# Nanobody recognition of a SnoaL-like domain-containing protein

The target was a SnoaL-like domain-containing protein from Actinomycetes.

Target sequence: MDEKSVTELVGRYIAIWNESDDRARRALLDDVFTPGATYVDPNTAAEGAPAIDRYIAAAQRNFGGMSFTFGEVLTHHDAVHFAWQVGPAGGAPVVGGFDVAWLDGGRIARLYGFFTGC

Starting nanobody, numbered sequentially along the chain: DVQLVESGGGLVQPGGSLRLSCVASGFIFAFYLMGWVRQAPGKGLEWVSDIRGNGNANYADSVKGRFAISRDNAKNTLYLQMNRLKPEDTAVYYCARHSEPFSGGLSRGNIIAGQGTQVTVSS

A model of the two together, with the target as the first chain:
């Protein structure tokens, strides 16, 4: 995938975290992740869409009313790196981090999240 | 190591005010439900208030309208403003963190607590 297409994919991934409607969030997640995708961060190791969706829903209860954003996207071959933040819209972020992902067929097959400021 | 360090307790007359602080370290503060529990002399732990990472707060009926919980995620600090204090508010107040991230509701089985700060309301 070219850099523009990868950046658009990252944007759709971040949109999952900002989507509070359960049906719409799951549809985005199924579009962005491969069926057997894994999601790992310091809080969880989730496999498959239902587990990833449940984790994101739990995080949304904690961050409701806040927005997730992403920064610079770096990519080569099927590897992707991007920074992200969450916080009040227009305000200072309360958590930040970066993710590394591996793509398969234009979707995320594996994602590893890392937090900053702990 | 998770550390929760309370301060701000003391002796105050009925009707007075105190502000408790709790400085947290060793975990990502914004991920956790934080709160206050208290233990009066000879009593068990009583839940007082809790607050999610986004600022949504809940209070025990006995303190609603008198106490205000808040947090500053940039400073890893939890606060409890206690107004119109009554003798029955006398207790050791503990800063508490939920054992799991992104969870709600503090109870005896799911907290990590600090050392506590004494609040004494007496004339």
């Amino acid at each position: 995938m070219d850099e523009k297409s990868v950046t658009e994919l990252v944007g759709r991934y971040i949109a999952i975290w900002n989507e509070s409607d359960d049906r719409a969030r799951r549809a985005l997640l199924d579009d962005v992740f491969t069926p057997g995708a894994t999601y790992v961060d310091p809080n969880t190791a989730a496999e498959g869409a239902p587990a990833i969706d449940r984790y994101i829903a739990a995080a949304q209860r904690n961050f409701g009313g806040m927005s997730f954003t992403f920064g610079e996207v770096l990519t080569h071959h099927d590897a992707v790196h991007f920074a992200w933040q969450v916080g009040p819209a227009g305000g200072a972020p309360v958590v930040g981090g970066f993710d590394v992902a591996w793509l398969d067929g234009g979707r995320i097959a594996r994602l590893y999240g890392f937090f900053t400021g702990c | 190591d998770v550390q929760l360090v309370e301060s701000g307790g003391g002796l105050v007359q009925p009707g007075g005010s105190l502000r408790l602080s709790c400085v947290a370290s060793g975990f990502i503060f914004a991920f956790y439900l934080m709160g206050w529990v208290r233990q009066a002399p000879g009593k068990g732990l009583e839940w007082v208030s809790d607050i999610r990472g986004n600022g949504n707060a809940n209070y025990a009926d006995s303190v609603k309208g008198r106490f205000a919980i808040s947090r500053d995620n940039a400073k890893n600090t939890l606060y409890l403003q206690m107004n119109r204090l009554k003798p029955e508010d006398t207790a050791v107040y503990y800063c508490a963190r939920h054992s799991e991230p992104f969870s709600g509701g503090l109870s005896r089985g799911n907290i990590i607590a600090g050392q506590g700060t004494q609040v004494t309301v007496s004339s």

All structures and effects described here were computed predictions, not measurements.

## R52L

The first candidate, R52L, was predicted to perform better against the target than the starting design. Binder R52 had placed its positive charge near that of R61, on a target helix. The neutral leucine only grazed target R61 and N62, and binder I28 lost its contact with target V95. Relief of charge repulsion was therefore a likelier explanation than added packing. R52L was carried forward.

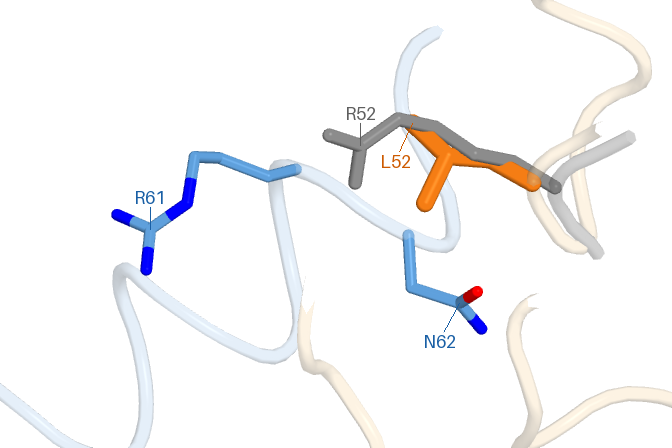
R52L beside target R61 and N62, with the old side chain in gray, the new one in orange and target residues in blue. The close-ups each come from a single predicted structure, whose polar contacts are dashed; the text follows the consensus of the predictions, so the two can differ.

## P101M

P101M fell far short of the best design so far in the predictions. The proline had rested against target N43, and methionine reached target F115 as well, while binder I28 regained target V95. However, binder A30 and F102 parted from target V94 and A58, respectively, and binder N54 lost its hydrogen bond to the backbone of target G64. In this setting, the longer side chain seemed to unsettle the surrounding interface. Proline was kept.

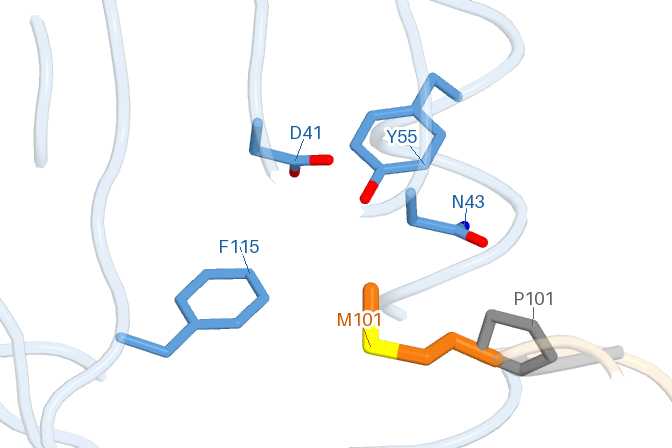
P101M with target D41, N43, Y55 and F115.

## F31Y

With F31Y, predicted engagement with the target faded sharply. Binder F31 had nestled among target N43, F63, V95 and F115, whereas the tyrosine candidate could not be placed reliably. A hydroxyl is costly to bury without a hydrogen-bond partner, and this largely hydrophobic patch may have offered neither a partner nor room. The mutation was dropped.

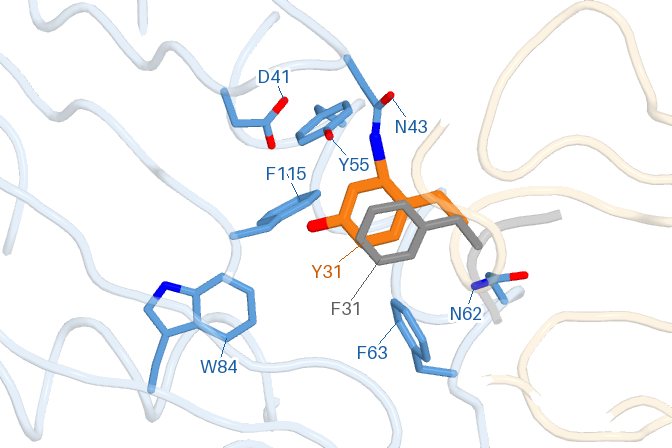
F31Y among target residues including N43, F63, W84 and F115.

## A30G

A30G was computed to be strongly destabilizing for binding. Glycine preserved the backbone hydrogen bond to target N62 but gave up alanine's contact with V94, on a target strand. Binder I28 recovered target V95, evidently without compensating. The missing methyl group and a more flexible backbone could both have contributed, and alanine stayed.

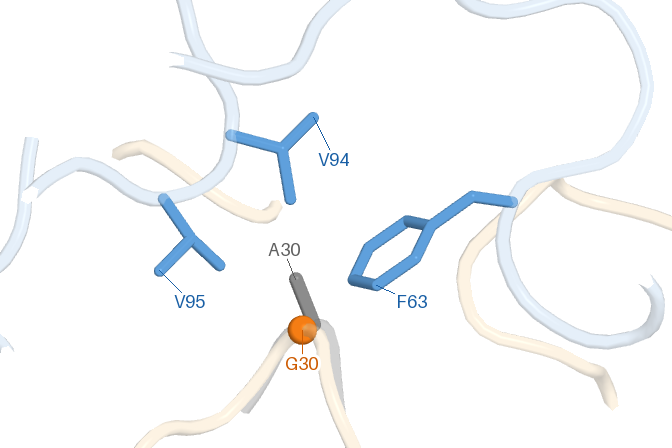
A30G with target F63, V94 and V95.

## F31L and F102S

The candidate combining F31L and F102S was predicted to perform far worse than the best design so far. Binder F31 had covered the patch around target V95 and F115, while binder F102 had lain along the target's helical residues Y55, A58, A59, N62 and F63. With both rings replaced, no dependable binding arrangement emerged. Loss of hydrophobic surface was a plausible cause, although the two effects could not be separated. Neither mutation was kept.

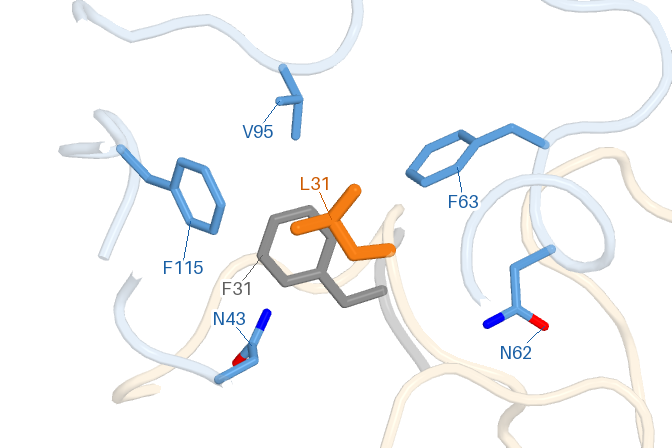
F31L with target N43, N62, F63, V95 and F115.

## P101S

In the modelling, P101S underperformed the best design so far. Serine merely brushed target N43, against which proline had packed, and binder A30 lost touch with target V94. A small polar residue probably replaced neither the ring's surface nor its restraint on the loop. Proline again remained.

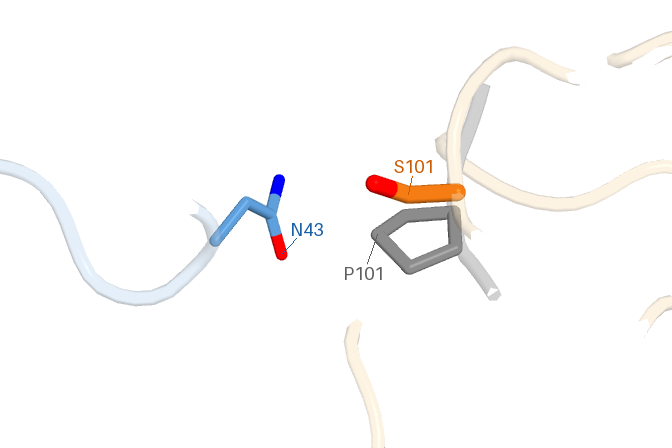
P101S beside target N43.

## L52V

L52V was expected to weaken engagement with the target. Valine actually settled against target N62, where leucine had only skimmed target R61 and N62, so the contacts did not explain the decline. Since both side chains are uncharged, neutrality was apparently not the only requirement here. Leucine was retained.

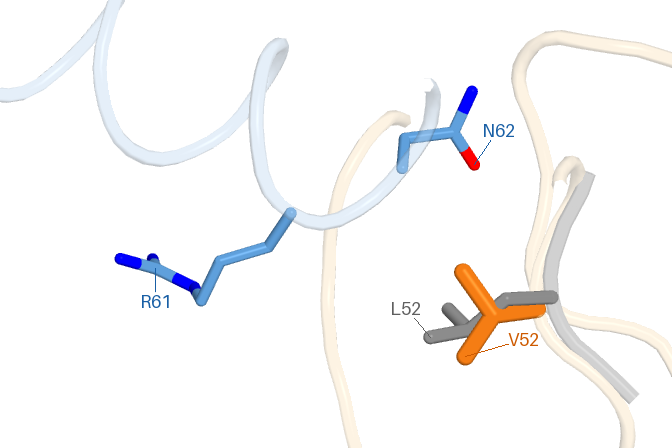
L52V beside target R61 and N62.

## G53A

The computed verdict on G53A was that it stabilized binding. Glycine had formed a backbone hydrogen bond to target N62, whereas alanine made only glancing contact with target N62 and M66. Those contacts offered no clear reason for a gain, though alanine may have helped by narrowing the conformations open to the loop. G53A joined R52L in the best design so far.

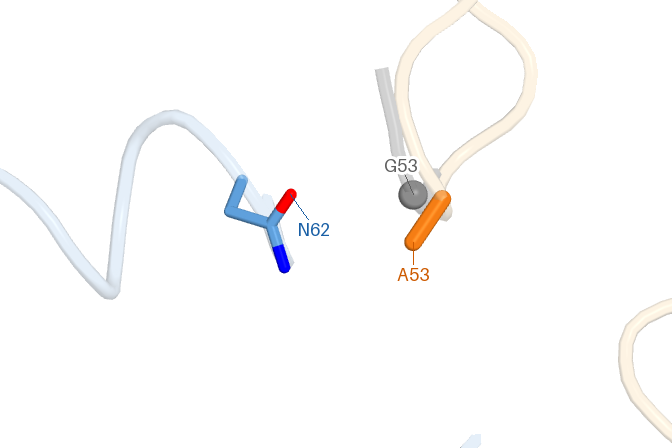
G53A beside target N62.

## F31M and P101M

Together, F31M and P101M were predicted to perform better against the target than the best design so far. Binder M31 kept phenylalanine's contacts with target F63, V95 and F115 but released target N43. Binder M101 touched N43, as proline had, and extended to target F115. Elsewhere, binder I28 reached target G117, and binder A53 formed a backbone hydrogen bond to target N62.

P101M had fared very badly earlier, so its effect appeared to depend on its surroundings. Positions 31 and 101 of the binder addressed overlapping surface, and exchanging a rigid ring for a flexible chain may have made room for M101. This remained an inference, because F31M was never tried alone and G53A had arrived in the meantime. Both methionines were carried forward.

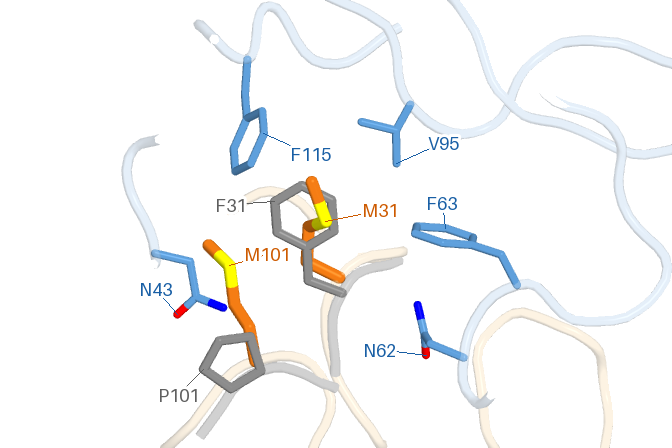
F31M and P101M with target N43, N62, F63, V95 and F115.

## I28P and N54Q

The pair I28P and N54Q stood far below the best design so far in the predictions. Binder I28 had lain against target V95, F115 and G117. Binder N54 had hydrogen-bonded to the backbone of target R61 and G64, paired backbone to backbone with target N62, and packed against N62 and F63. The new candidate had no trustworthy placement. Proline could have distorted its loop, and glutamine's extra methylene could have misaligned the amide, but neither cause was isolated. Both mutations were discarded.

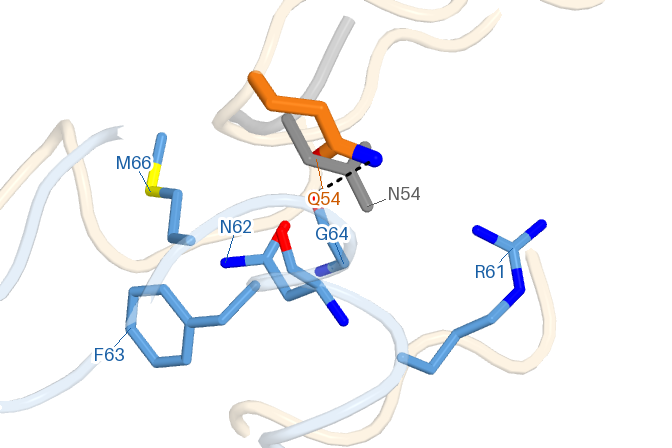
N54Q with target R61, N62, F63, G64 and M66.

## L52K and N54M

With L52K and N54M, modelled engagement fell steeply. The binder's position became uncertain, leaving no new contacts to interpret. Lysine restored a positive charge where leucine had grazed target R61, and methionine lacked the amide that had suited binder N54 to the target's backbone. Either change might have been responsible, and neither was adopted.

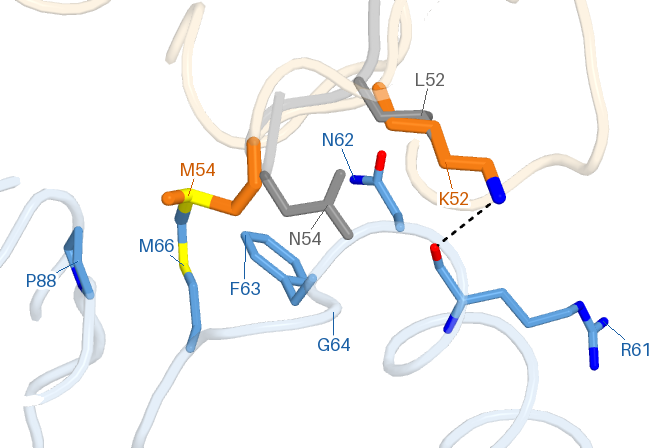
L52K and N54M with target residues including R61, N62, F63 and G64.

## F102I

F102I was predicted to destabilize binding severely. Isoleucine held on to target Y55 and A58 but lost phenylalanine's contacts with target A59, N62 and F63. Hydrophobicity alone thus seemed insufficient: the smaller, branched side chain did not span the helical surface as the flat ring had. Phenylalanine stayed.

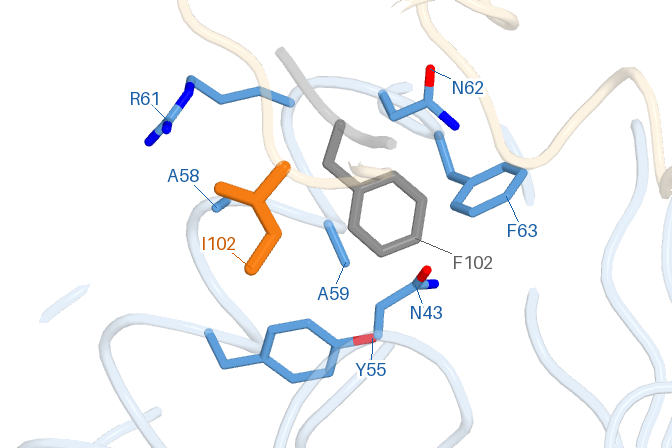
F102I with target residues including Y55, A58, A59, N62 and F63.

## L52R and F102W

The candidate carrying L52R and F102W was predicted to perform about on par with the best design so far. Tryptophan kept phenylalanine's contacts, reached target W17 and added a backbone hydrogen bond to target R61. Arginine packed more fully than leucine against target R61 and N62, but brought like charges together again. A gain from the larger ring may have offset that repulsion, although F102W was not examined alone. The pair was not carried forward.

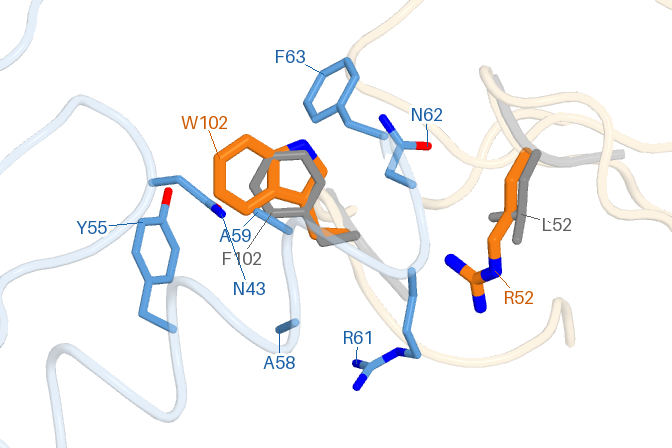
L52R and F102W with target residues including Y55, A58, R61, N62 and F63.

## M31V and M101N

M31V with M101N trailed the best design so far by a wide computed margin. Binder V31 retained methionine's contacts with target F63, V95 and F115 and added a backbone hydrogen bond to target N62. Binder N101 kept target N43 but lost F115, while binder F102 gained contact with both, including a backbone hydrogen bond to N43.

Against those gains, binder I28 left target G117, and binder A30 lost both its hydrogen bond to target N62 and its contact with target V94. The shorter side chains appeared to rearrange the interface at a cost that the new contacts did not repay. Both methionines remained.

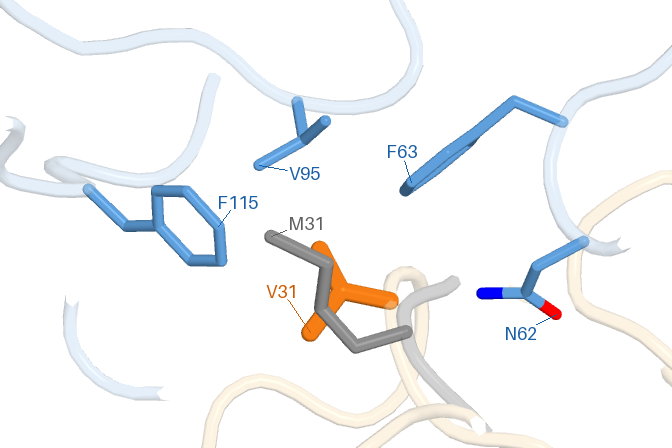
M31V with target N62, F63, V95 and F115.

## I111L

With I111L, predicted engagement held roughly steady. Neither isoleucine nor leucine at this binder position made lasting contact with the target, consistent with a conservative exchange outside the interface. The mutation was not kept.

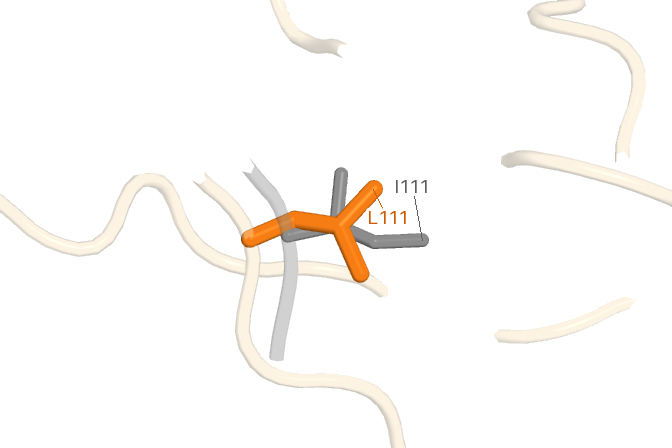
I111L, with no target residue near enough to be drawn.

## The final design

The best design overall carried F31M, R52L, G53A and P101M. It was predicted to be far better than the starting nanobody, and its interface was modelled with confidence.

Final sequence: DVQLVESGGGLVQPGGSLRLSCVASGFIFAMYLMGWVRQAPGKGLEWVSDILANGNANYADSVKGRFAISRDNAKNTLYLQMNRLKPEDTAVYYCARHSEMFSGGLSRGNIIAGQGTQVTVSS

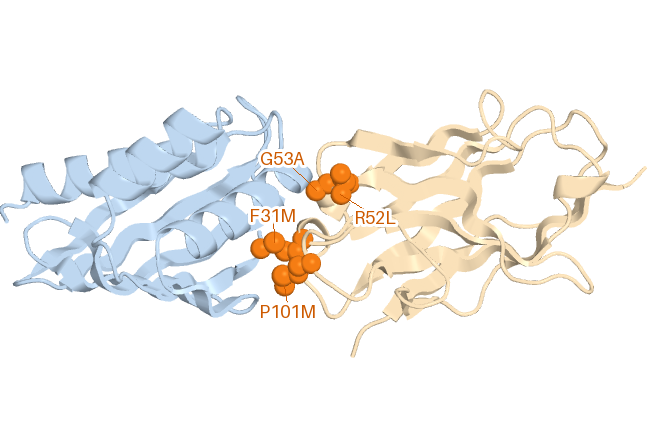
The final complex, with the target in pale blue, the binder in pale orange and side chains that differ from the start as orange spheres.

## What the target wanted from a binder

The predictions favored hydrophobic coverage of both the target's strands and its helical surface. Binder I28, A30, M31 and M101 covered the region around target V94, V95 and F115, with binder N73 also resting on V94. Flexible methionines at binder positions 31 and 101 were favored as a pair. Along target Y55 to F63, binder position 102 called for a broad aromatic ring, with tryptophan a possible alternative to phenylalanine.

Polar recognition centered on target N62, which formed backbone hydrogen bonds with binder A30, A53 and N54. Alanine was preferred to glycine at both 30 and 53. Asparagine appeared well suited to 54, although it was replaced only in double mutants, and leucine did best at 52.

On the binder, the predictions argued against positive charge facing target R61, tyrosine at 31, smaller nonaromatic residues at 102 and small polar residues at 101. They also disfavored methionine at 101 in a design that still carried F31 and G53, so a mutation rejected in one setting was worth reconsidering when its surroundings changed.